# Mutations in a minibinder against a ricin B lectin domain

The target is the ricin B lectin domain-containing protein of Coprinopsis marcescibilis.

Target sequence: MSFPTGHYFIRSVTQSPDNAIGRYVAEDRSLNPKQIVNGVVESEVQEEWIIENAGPSGYALRNAGARVGALEGKLFAFLIDDPRQFWRIVPFGDKSYRILNASDETSGWVFKQGELEQVEVKKLDQSGGEKELWVITSAER

Starting binder sequence: SAIDEVIERREAFEEFMRRLLRSPAFSPEEKEILKYIYRIGNRMFDDELYRLYEEEEERRRREEEEQ

The predicted pose of the binder on its target:
């Protein structure tokens, strides 16, 4: 079964305190689009994502309500003028997933370790490295 | 705008909750309750912003079609 529309946690499979991702909030709140970066959990409160099931088109993913898309190989949350990109969420190994660009399934989300590093969207190798893999769990309650 | 107003309220809420979570006045048990309130509050803001962003995106798409 696929992901029903709802609230979820998304984390890199990388065993790191910065494995949670979300939008970076700069002082200028009008900036669009917002970068999706690592290490956004400061208070042990896990960030929730909205996964919207769009059937054959794949999934729309939202962080803080804003639709997430790729621009120039980087992941962003768009406050306006979102590119209406869809994602495929594909199981890979035990309890992990790849998150692929639905219009270019050789390309997907890649976690980047470091301080406030932006998630990349680029061609995936076939090794299944940990940085290409994500844990997605329901955020019921 | 409505979006800006919700964002301002969310930021105020998050700052308030972070101050409470950093305070030594609360026991570990009380801090777990505060974390739950923080998460539920953020979900409420996420859902409201989702609705507002969808409305804005639909409005812009319709305007583009009319041009």
């Amino acid at each position: 079964m696929s992901f029903p529309t709802g609230h979820y946690f998304i984390r890199s499979v990388t065993q790191s305190p910065d494995n949670a991702i979300g939008r970076y909030v700069a002082e200028d709140r009008s900036l669009n689009p917002k970068q999706i970066v690592n290490g956004v959990v400061e208070s042990e409160v896990q960030e929730e994502w909205i996964i919207e099931n769009a059937g054959p088109s794949g999934y729309a993913l939202r962080n803080a309500g804003a639709r997430v898309g790729a621009l120039e190989g980087k992941l962003f949350a768009f406050l306006i003028d979102d590119p209406r990109q869809f994602w495929r969420i594909v199981p890979f190994g035990d309890k992990s997933y790849r998150i692929l660009n639905a219009s270019d399934e050789t390309s997907g989300w890649v976690f980047k370790q470091g301080e406030l590093e932006q998630v990349e969207v680029k061609k995936l190798d076939q090794s299944g490295g940990e940085k290409e893999l994500w844990v997605i769990t329901s955020a019921e309650r | 705008s409505a979006i800006d107003e919700v964002i301002e309220r969310r930021e105020a809420f998050e700052e308030f909750m972070r101050r409470l979570l950093r305070s030594p006045a609360f026991s570990p048990e009380e801090k777990e309750i505060l974390k739950y309130i923080y998460r539920i509050g953020n979900r409420m803001f996420d859902d409201e912003l989702y609705r507002l962003y969808e409305e804005e995106e639909e409005r812009r798409r319709r305007e583009e079609e009319e041009q």

Every binding outcome here, like every structure, comes from a computed prediction rather than a measurement.

## Charged positions on both helices

The R39->W + R43->W variant is predicted to bind far more weakly than the starting design. Both arginines, on binder helix 2, form salt bridges with target E48 and hydrogen bonds to the target's C-terminal backbone. Tryptophan adds bulk and removes the charge, a plausible cause, but the variant cannot be placed reliably. The starting design stays.

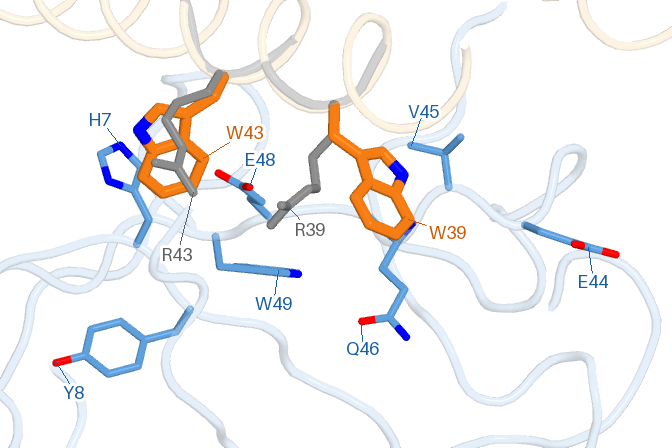
R39->W + R43->W laid onto the earlier pose near target H7, V45 and E48, with old side chains gray, new ones orange and target residues blue. Dashes in these pictures mark polar contacts in a single prediction; the text counts only contacts that most of the models share.

For E8->R + E15->L, the predicted effect on binding is stabilizing. On helix 1, position 8 gives up its salt bridge with target R29, which L15 only grazes. Binder R18 and Y38 gain contact with target E42, so the benefit may be indirect. Both mutations are carried forward.

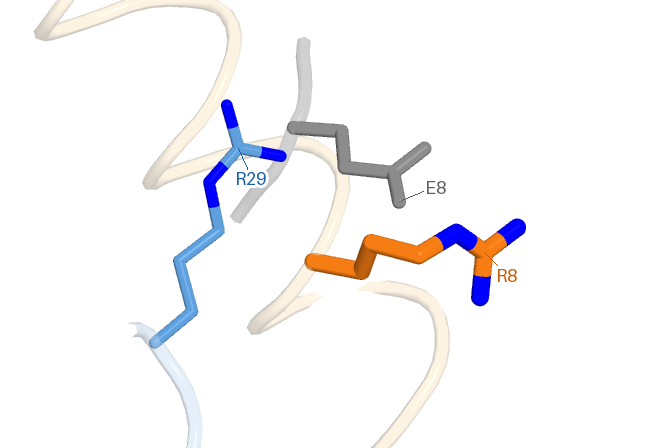
E8->R beside target R29.

R60->D is neutral for predicted binding. It removes a positive charge near target R84, but binder E57 loses its salt bridge to that residue. The effects may cancel, and R60 stays.

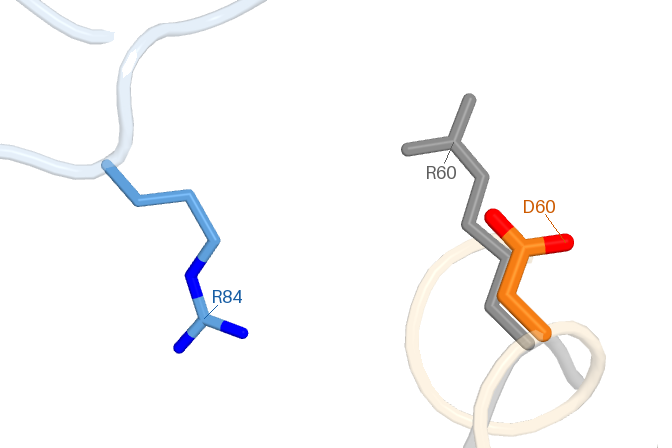
R60->D beside target R84.

After K35->F + R43->T, the predicted affinity is far lower than that of the best design so far. Binder K35 pairs with target E44, and binder R43 with target E48 and E140. Neither replacement can complement these acids, though the variant's placement is too uncertain to show new contacts. Both are dropped.

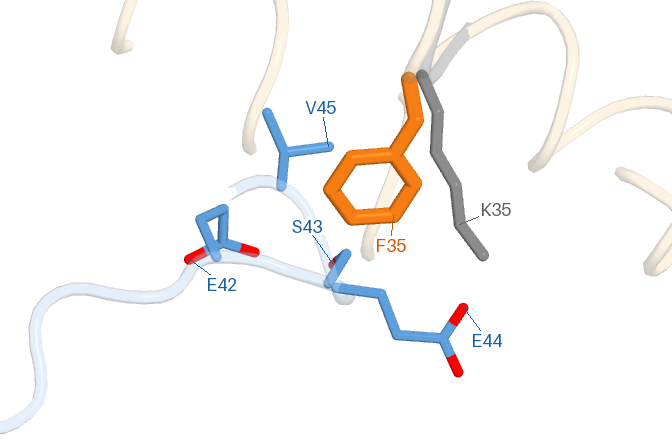
K35->F laid onto the earlier pose near target E42, S43, E44 and V45.

The E54->K variant is predicted to bind more tightly than the best design so far. The glutamate sits near target E52, a like charge, whereas lysine rests against it and forms a salt bridge. Turning repulsion into attraction probably outweighs the lysine's closeness to target R62. K54 is carried forward.

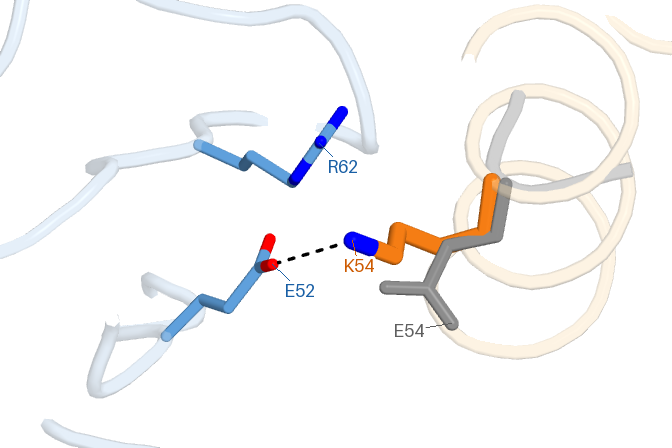
E54->K with target E52 and R62.

## Helix 2 against the loops around target V45 and G65

For D46->S, the computed effect on binding is destabilizing. Serine removes a negative charge near target E48 and touches target A64. Both changes look helpful, so the contacts do not explain the loss. D46 stays.

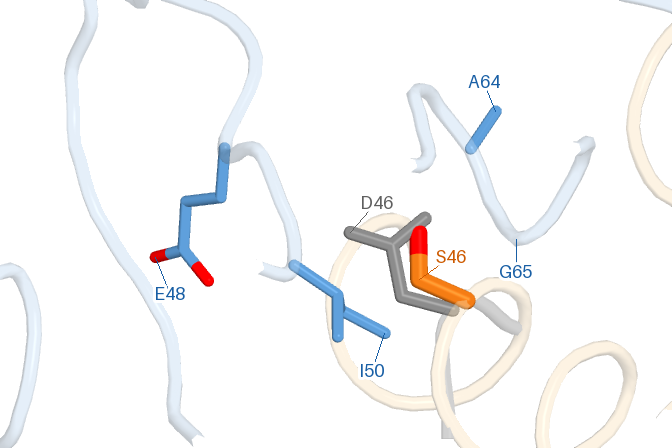
D46->S near target E48, I50, A64 and G65.

K35->R + Y53->H is unfavorable for predicted binding. R35 pairs with target E42, leaving the lysine's contacts with S43, E44 and V45. Binder Y53 lies against target G65, A66 and L79 and hydrogen-bonds to the L79 backbone, whereas H53 makes only a hydrogen bond to the G65 backbone. Either change could be costly, and neither is kept.

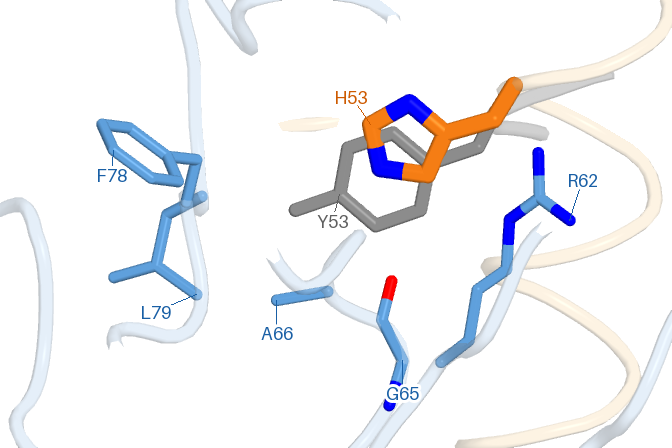
Y53->H near target G65, A66 and L79.

After E14->D + Y38->M, the modelled affinity is lower. The shorter D14 loses the salt bridge to target R23 yet remains near the like-charged E47. M38 keeps contact with target V45 but trades E42 for S43. The two effects cannot be separated, and the pair is discarded.

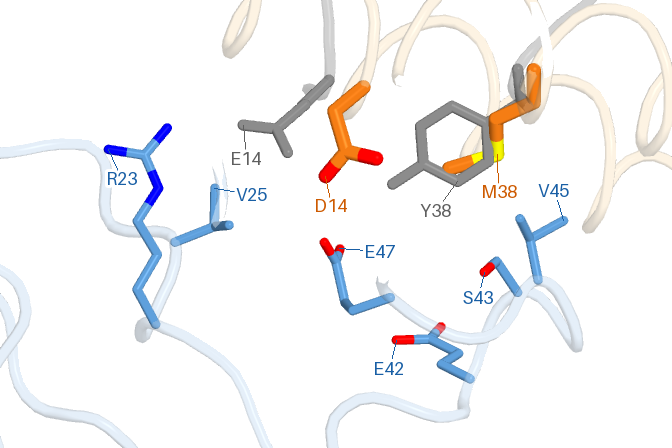
E14->D + Y38->M among target R23, E42, S43, V45 and E47.

The Y38->R variant is expected to bind more weakly than the best design so far. Arginine still touches target V45 but loses E42, and forms no salt bridge despite the nearby acids. This loop appears to suit a broad aromatic ring better than a flexible chain, and Y38 stays.

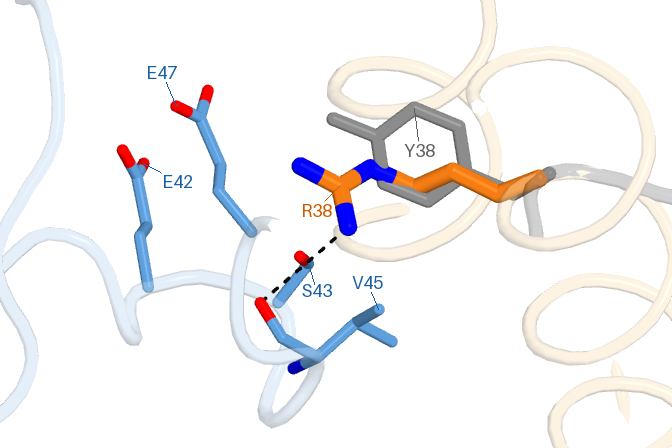
Y38->R near target E42, S43, V45 and E47.

For Y53->H alone, the predicted effect on binding is destabilizing. The smaller ring only skims target G65 and L79, and the hydrogen bond to the L79 backbone disappears. In this design, histidine seems to cover the patch less well than tyrosine, which is retained.

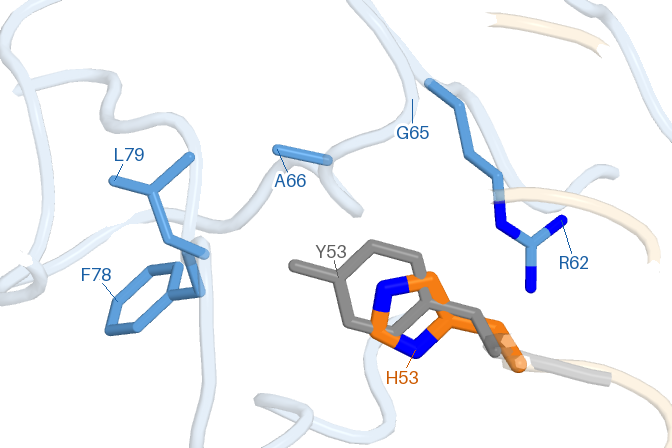
Y53->H beside target G65, A66, F78 and L79.

## Around target L79 and R84

R61->D is neutral for computed binding. The arginine has no lasting contact with the target, while aspartate forms a salt bridge with target R84. Ion pairs at an interface's edge compete with water, which may explain why this one adds nothing clear. The mutation is not adopted.

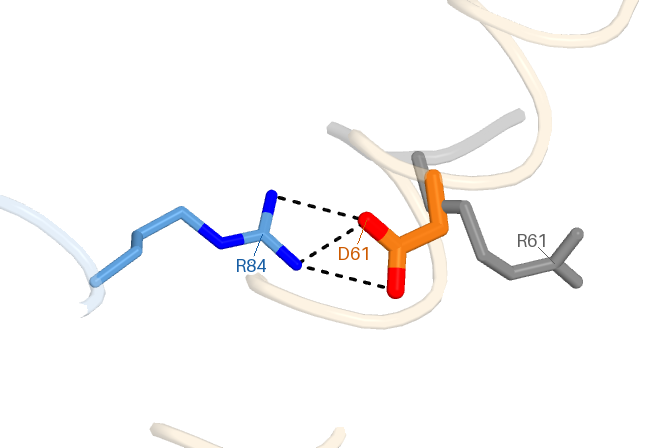
R61->D beside target R84.

After I7->T, the predicted affinity is about the same. Isoleucine rests against target L79, whereas threonine only brushes L79 and R23. Meanwhile binder E11 replaces E14 as the salt-bridge partner of target R23 and gains contact with V25, perhaps compensating. I7 stays.

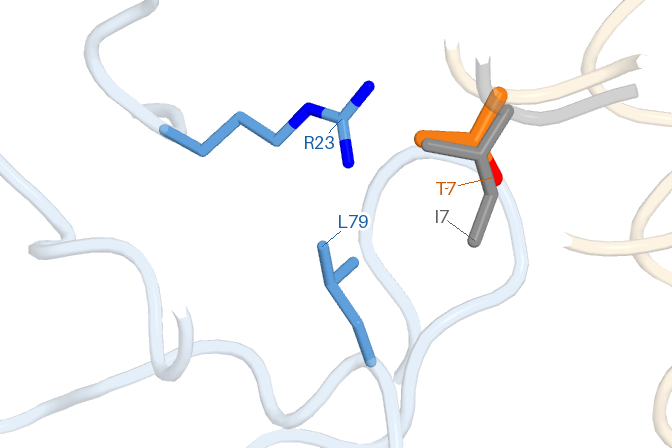
I7->T near target R23 and L79.

The D4->L + R10->Y + Y53->H variant is predicted to bind more tightly than the best design so far. L4 makes a hydrophobic contact with target I80, where aspartate has no steady partner. Y10 keeps contact with target A64 and lies against R23, removing an arginine-arginine repulsion. H53 now sits against target G65 and A66 and hydrogen-bonds to the G65 and L79 backbones. Since Y53->H alone is unfavorable, the helix 1 mutations probably supply the gain or help histidine fit. All three are carried forward.

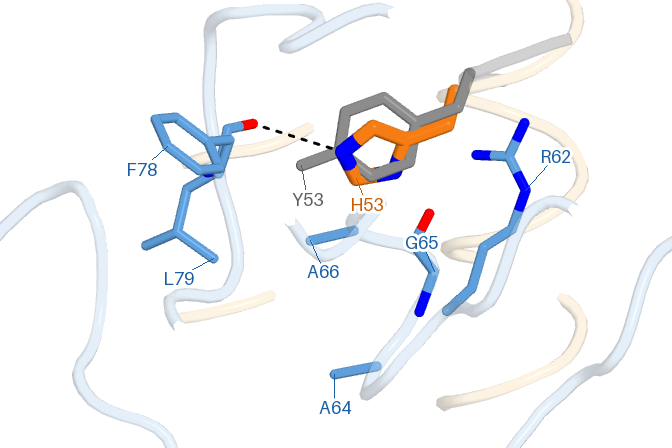
Y53->H among target A64, G65, A66 and L79.

## Around target H7, I50 and the acidic loops

For L15->D + D46->S + E57->D, the predicted effect on binding is strongly destabilizing. D15 gains a salt bridge with target R29 but gives up leucine's contacts with V25 and E27. S46 loses target I50, and its hydrogen bond moves from the A64 backbone to that of G65. The shorter D57 loses its salt bridge to target R62 while staying near D82. Each may contribute, and none is kept.

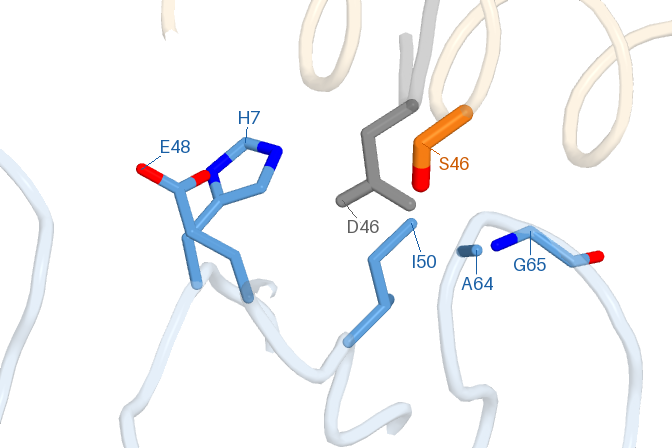
D46->S near target E48, I50, A64 and G65.

R43->H is unfavorable for modelled binding. Histidine still touches target H7 and hydrogen-bonds to E48, but the salt bridges with E48 and E140 and the hydrogen bond to the A139 backbone are gone. The site appears to need arginine's reach and charge, and R43 stays.

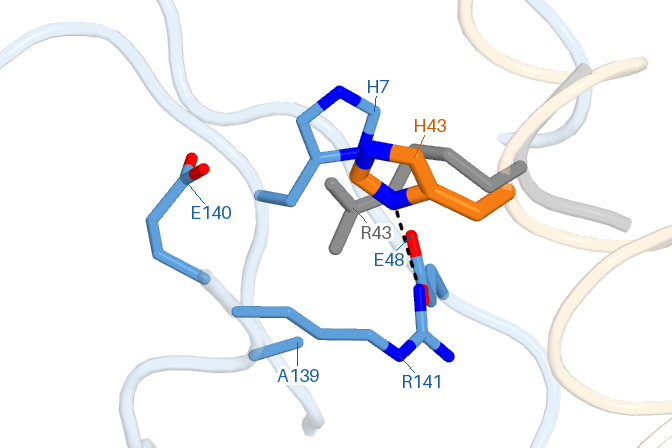
R43->H with target H7, E48, A139 and E140.

After K35->V + Y50->R, the predicted affinity is far lower. No dependable binding arrangement emerges, so any explanation rests on the old contacts. Valine cannot replace the salt bridge to target E44, and arginine would bring a positive charge to where tyrosine lies against target I50 and R62. Both are dropped.

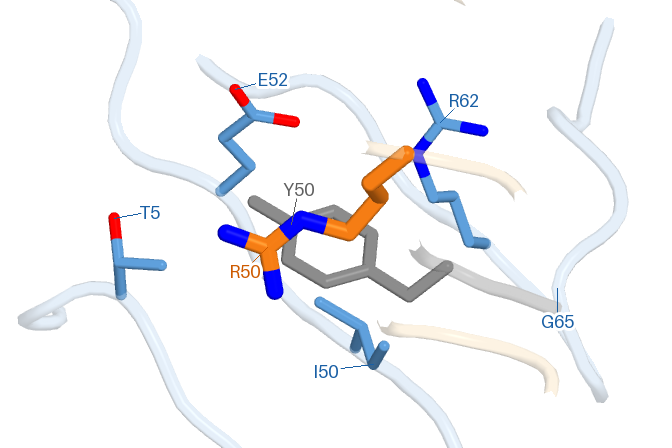
Y50->R near target I50, E52 and R62.

The R22->V + Y50->T variant is predicted to bind far more weakly than the best design so far. V22 loses the arginine's salt bridge and close contact with target E42. T50 still touches target I50 and R62, though presumably with less surface than tyrosine. The loss cannot be assigned to either mutation alone, and neither is kept.

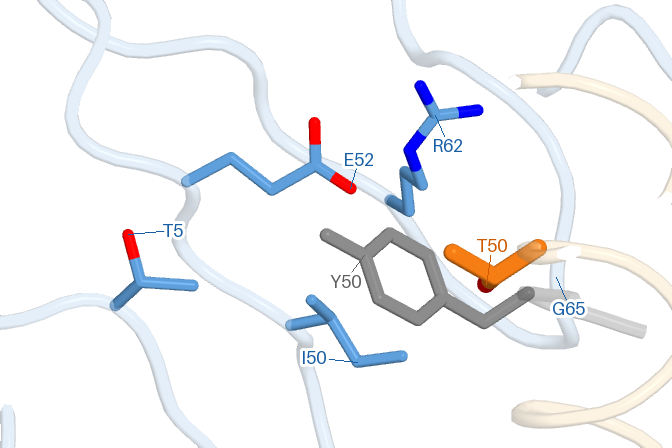
Y50->T near target I50, E52 and R62.

## The whole interface

The best design overall carries D4->L + E8->R + R10->Y + E15->L + Y53->H + E54->K and is predicted to bind far more tightly than the starting design, with a confidently modelled interface.

Final binder sequence: SAILEVIRRYEAFELFMRRLLRSPAFSPEEKEILKYIYRIGNRMFDDELYRLHKEEEERRRREEEEQ

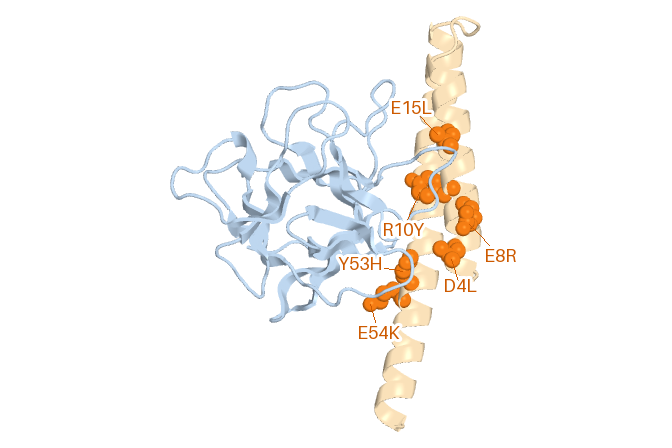
The final complex, with the target pale blue, the binder pale orange and side chains that differ from the start as orange spheres.

The predictions favor a binder whose helix 2 presents long, positive side chains to the target's acids: K35 to E44, R43 to E48 and E140, and K54 to E52. They also favor aromatic rings at binder position 38, against target E42 and V45, and probably at 50, against I50 and R62, although positions 35 and 50 are changed only in combinations. Aspartate is preferred to serine at 46. Position 53 suits a ring that hydrogen-bonds to the target backbone, with histidine part of a gain only alongside L4 and Y10.

On helix 1, the favored combinations put hydrophobic or aromatic side chains at 4, 10 and 15, facing target I80, R23 and V25 respectively. The predictions argue against removing the charge at binder position 43, placing an acid opposite target E52, or replacing the rings at 38 and 50 with small or flexible side chains. Acids at 60 or 61, near target R84, bring no clear benefit.